User: A loop glutamate of the YkgJ family cysteine cluster protein lies where a nanobody's CDR2 and CDR3 meet. Here are both sequences.

Target: MYTEIKFQCEIFCSSVCCGGATILTANEIGRLFKFFPITAGFRKIHPVSSSHKVYLQDFAIVYGGFYIIGDFIAGNRLKRRCRMLKESLCSIHGELKPLQCRIIPFSVTFPEDFQALVIAEKRKGAFRACKGFKEKAPLVWNGQLIEPELKENFYKLRENLIFQRNMMEKIFFSFKNTPQFKKFINAEEGLFEVPLLPEVIDEICEITGIQNRTEFLKVQKTLFINELVAGGIKNSLFIDALNAIERFKI

Starting nanobody: QVQLQESGGGLVAAGGSLRLSCAASGNMIEYMITGWYRQAPGKERELVASITPRNSTDYADSVKGRFTISRDNAKNTVYLAMASLKPEDTAVYYCAAKLYLPGSLDTRNPDRWLYWGQGTQVTVSS

What surrounds that glutamate?

Expert: It is E188, numbering each chain sequentially rather than by an antibody scheme. The site also includes the target's E189, its H46–K53 stretch, F66, F110 and a helix bearing L117, E121 and K124. All structures and outcomes here are computed, not measured in a lab.

User: How does the nanobody fare with S104T+D111L in CDR3?

Expert: The modelled interface is about level, so the start remains the incumbent. T104 packs against the target's E121, which serine only grazes, but the backbone hydrogen bonds to K124 and R112's salt bridge with E121 disappear. Gain and loss may cancel.

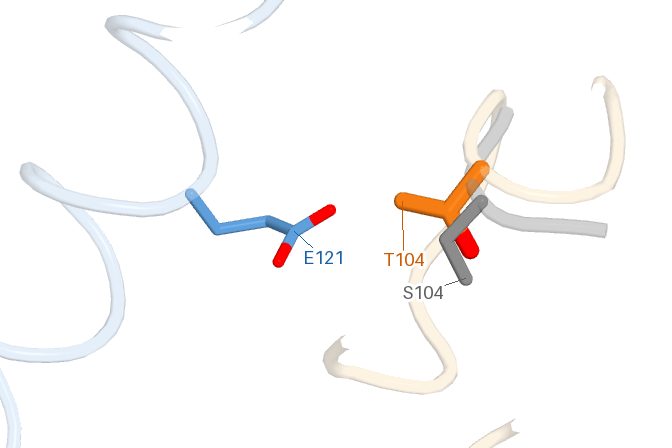
S104T beside E121, with the old side chain gray, the new one orange and target residues blue. Only one of the repeated predictions is pictured each time, with dashes for its possible hydrogen bonds; some don't hold up in repeat predictions, and the text doesn't count them.

User: And L105R+R112K?

Expert: This candidate is computed to be unfavorable. In the incumbent, L105 rests on the target's E188 and E189, while R112 pairs with E121. The candidate has no reliable placement, so the cause stays unclear.

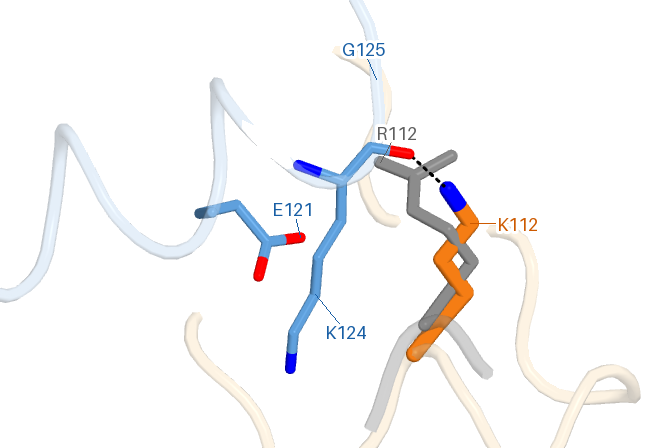
R112K with the target's E121, K124 and G125.

User: What about Y31R+R54K?

Expert: The modelled interaction gets far weaker. CDR1's Y31 normally lies across the target's P47, V48, S49 and K53, and CDR2's R54 touches G65, F66 and E188. No dependable pose emerges, though trading a ring for a positive charge near K53 could plausibly hurt.

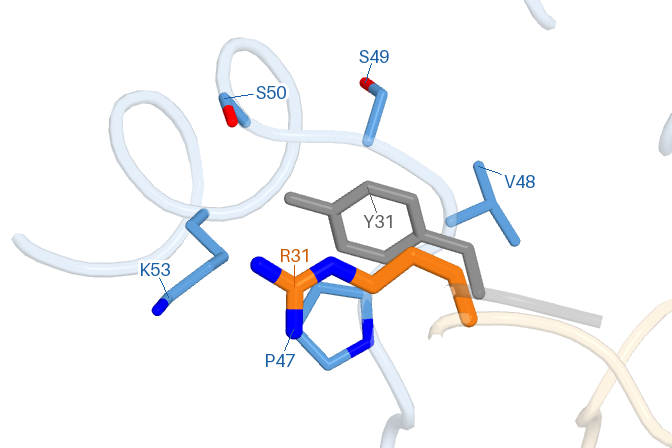
Y31R with target residues P47 to S50 and K53.

User: Y31W+S56R?

Expert: The modelled interface improves, making this the incumbent. W31 gives up tyrosine's hydrogen bond to the target's S50 backbone but spreads a larger ring over the same patch. R56 adds a salt bridge to E188, and the nanobody's K98 replaces R112 as E121's partner. Either edit could be responsible.

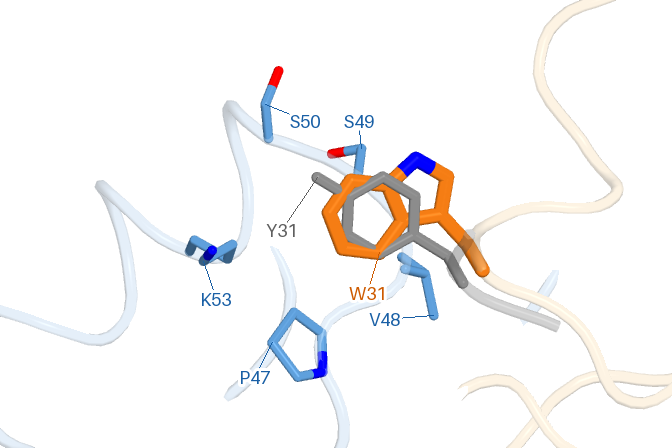
Y31W against the target's P47 to S50 and K53.

User: What does R56Y+G103S do?

Expert: It weakens the modelled interaction. Y56 still touches the target's E188 but cannot form a salt bridge, and S103 finds no lasting partner where glycine brushes E189. Serine might also restrict the CDR3 backbone.

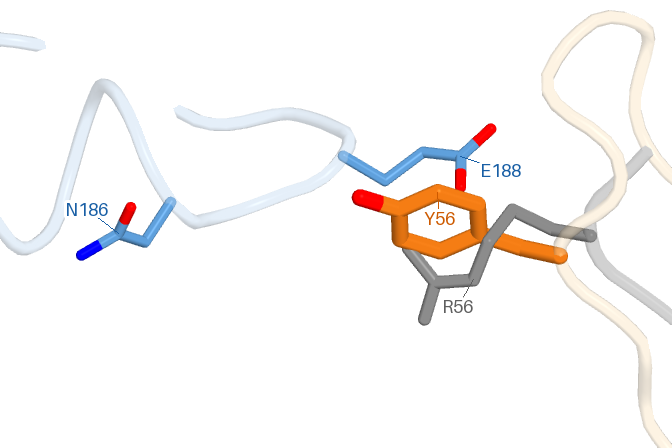
R56Y near the target's N186 and E188.

User: And M32P+R56S?

Expert: The modelled interaction is essentially unchanged, and the incumbent stays. Neither residue at 32 steadily contacts the target, and S56 hardly reaches E188. A new backbone hydrogen bond from the nanobody's E30 to the target's V48 may compensate, but the salt bridge at 56 looks dispensable here.

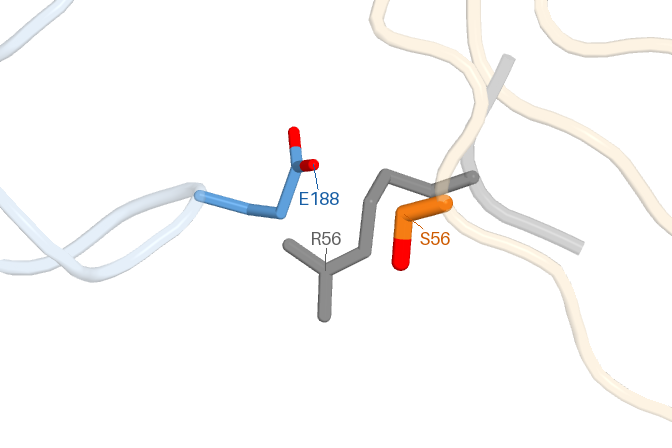
R56S beside the target's E188.

User: How about L99F+L105Y in CDR3?

Expert: The modelled interaction gets stronger, and both edits carry forward. F99 keeps the target's nonpolar V48 and L117 while leaving V118 and E121; Y105 sits on E189. The nanobody's L101 now reaches L117, and P102 meets F110. Better hydrophobic packing across the loop may outweigh K98's lost salt bridge.

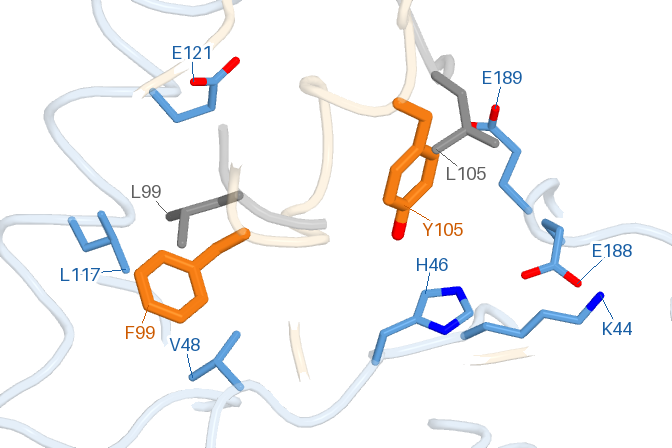
L99F+L105Y with target residues including V48, L117, E188 and E189.

User: L101I+G103E?

Expert: Here the modelled interface deteriorates. I101 lacks leucine's contact with the target's L117, E103 leans on K122, and the nanobody shifts, with P102 leaving F110. Either isoleucine's branching or the bulkier, charged residue at 103 might disturb the loop.

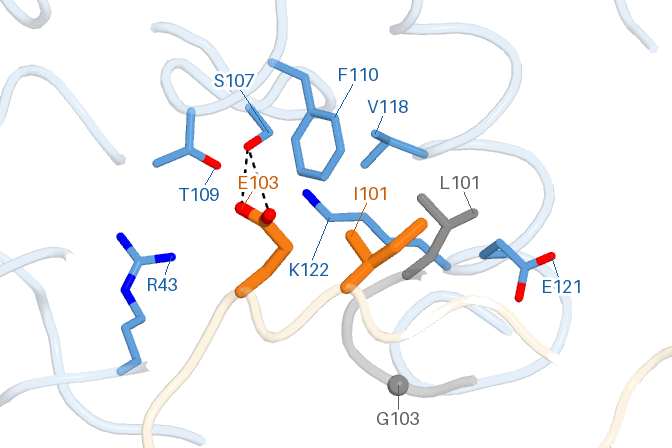
L101I+G103E with target residues including F110, V118, E121 and K122.

User: What happens with Y105R+R112K?

Expert: The pair is computed to be unfavorable. R105 gains a salt bridge with the target's E189, but K112 hydrogen-bonds to K124's backbone instead of pairing with E121 as arginine does in this incumbent. The new charge pair apparently cannot offset losing the ring and the old pair.

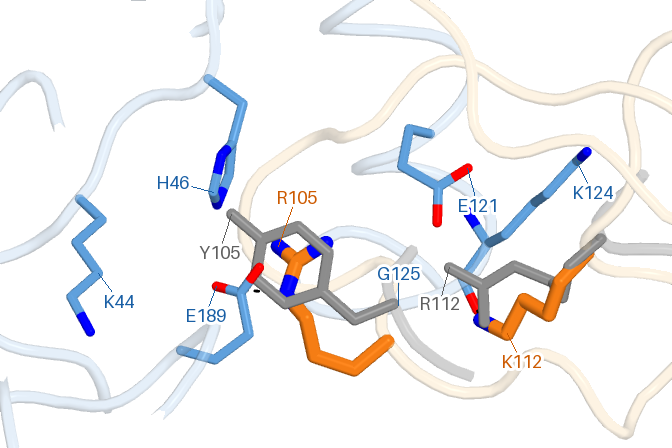
Y105R+R112K with target residues including E121, K124 and E189.

User: And P102S+R112K?

Expert: A weaker modelled interaction results. S102 gives up proline's packing on the target's F110 and only skims E121, while K112 holds no steady contact. Lysine keeps arginine's charge, but perhaps lacks the reach to engage E121.

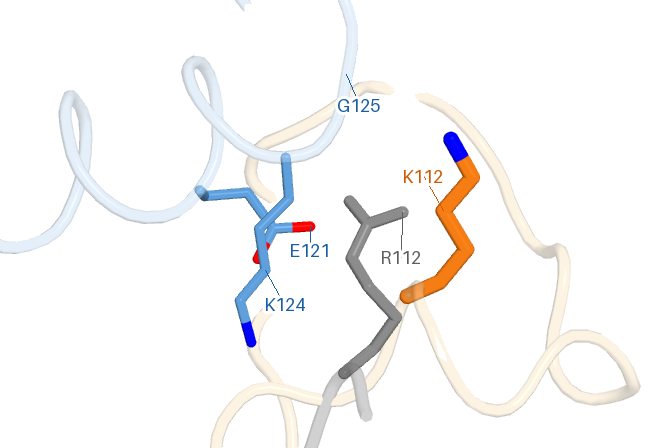
R112K near the target's E121, K124 and G125.

User: Y100H+D111P?

Expert: The modelled interface deteriorates. H100 hydrogen-bonds to the target's H46 and E188's backbone, whereas tyrosine bonds to E188's side chain. P111 loses aspartate's faint touch on K124. The pose moves, separating Y105 from E189 and R112 from E121, which may cost more than the new bonds supply.

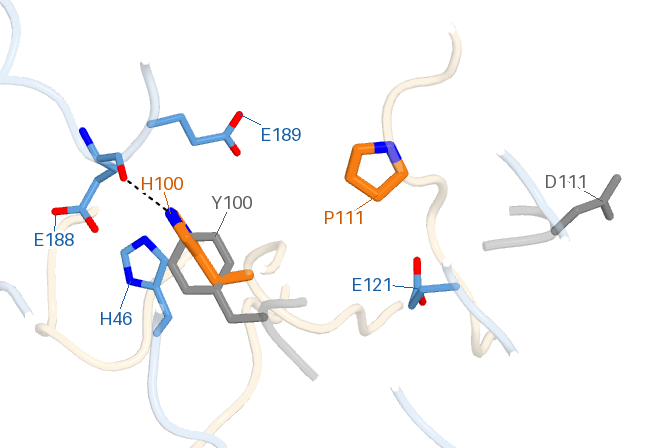
Y100H+D111P with the target's H46, E121, E188 and E189.

User: What of W31A+P102H?

Expert: It is computed to be strongly unfavorable, with no trustworthy pose. Alanine cannot cover the target's P47–K53 patch as tryptophan does, and histidine replaces the proline against F110. Lost packing is a likely reason, but the edits cannot be separated.

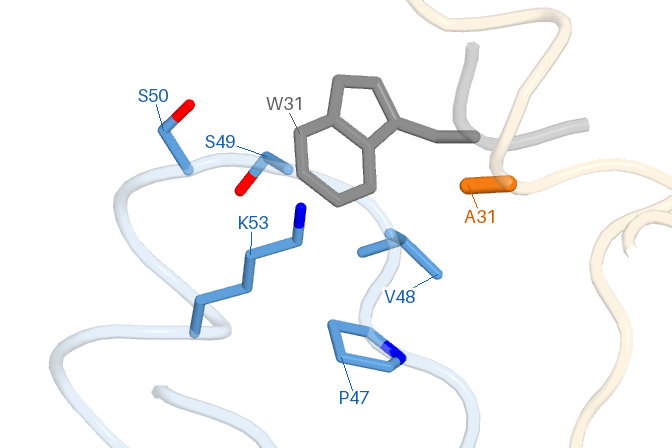
W31A with the target's P47 to S50 and K53.

User: R54M+R56L in CDR2?

Expert: The modelled interaction weakens. M54 rests on the target's G65 and F66, and L56 on E188, but both salt bridges to E188 vanish, along with hydrogen bonds to the G64 and G65 backbone. This suggests CDR2 needs some polar partner for that region.

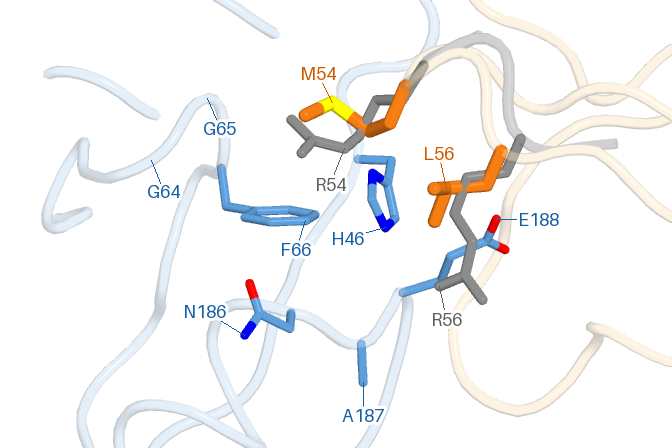
R54M+R56L with target residues including G64, G65, F66 and E188.

User: And R54H+Y100N?

Expert: The modelled interface improves, and this candidate becomes the incumbent. H54 keeps the contact with the target's F66 and the bond to G65's backbone, replacing arginine's salt bridge to E188 with a hydrogen bond. N100 leaves E188 and hydrogen-bonds to H46 and E189. Compact polar groups seem to fit, though neither edit is isolated.

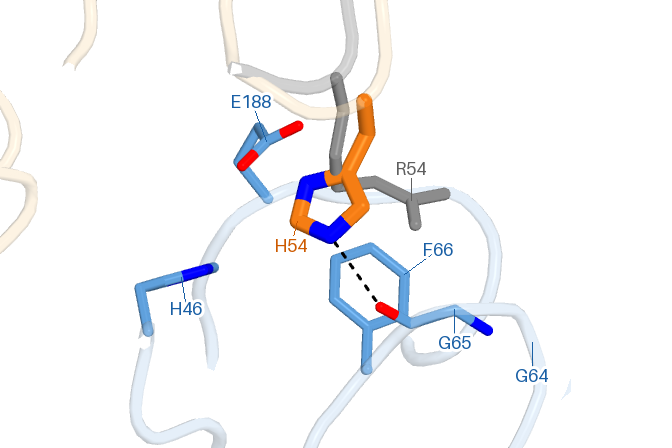
R54H with the target's H46, G64, G65, F66 and E188.

User: F99L+P102N?

Expert: The modelled interaction gets weaker. L99 regains the target's V118 and E121 but loses V48, while N102 abandons F110 for E189 and G190. The nanobody's L101 also leaves L117, so the hydrophobic cluster probably loosens.

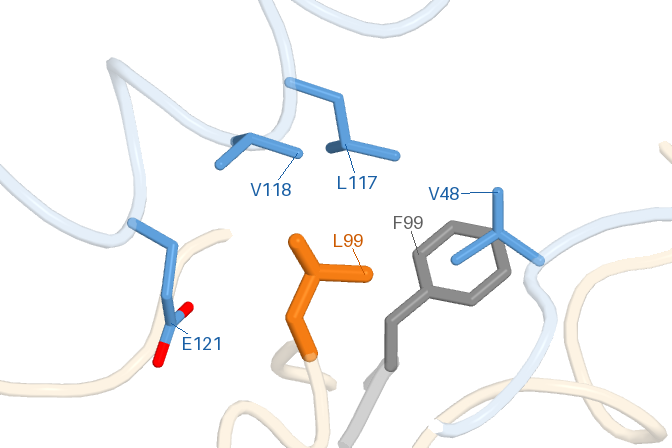
F99L with the target's V48, L117, V118 and E121.

User: Which design is best overall?

Expert: The one carrying Y31W+R54H+S56R+L99F+Y100N+L105Y. Its modelled interaction is far stronger than the start's, although the interface is predicted with only moderate confidence.

Final nanobody: QVQLQESGGGLVAAGGSLRLSCAASGNMIEWMITGWYRQAPGKERELVASITPHNRTDYADSVKGRFTISRDNAKNTVYLAMASLKPEDTAVYYCAAKFNLPGSYDTRNPDRWLYWGQGTQVTVSS

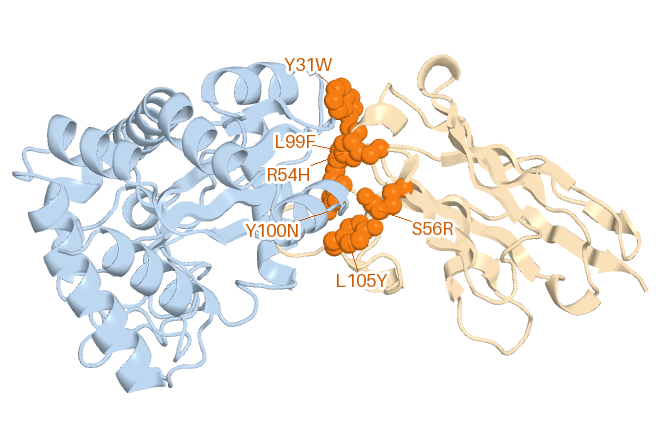
The final complex, with the target pale blue, the nanobody pale orange and side chains differing from the start as orange spheres.

User: What does this target want from a binder?

Expert: The predictions favor a broad aromatic at nanobody position 31 over the target's P47–K53 patch, and nonpolar F99, L101 and P102 against its V48, L117 and F110. Around the target's E188, E189 and H46, they favor hydrogen-bonding side chains such as the nanobody's T52, H54 and N100, with Y105 packed alongside. R112 supplies a charge partner for E121, and R56 a less essential one for E188.

They disfavor removing the ring at 31, making both 54 and 56 nonpolar, replacing P102 or G103, and putting arginine at 105 or lysine at 112. Since every edit comes paired with another, these preferences for individual positions remain inferences.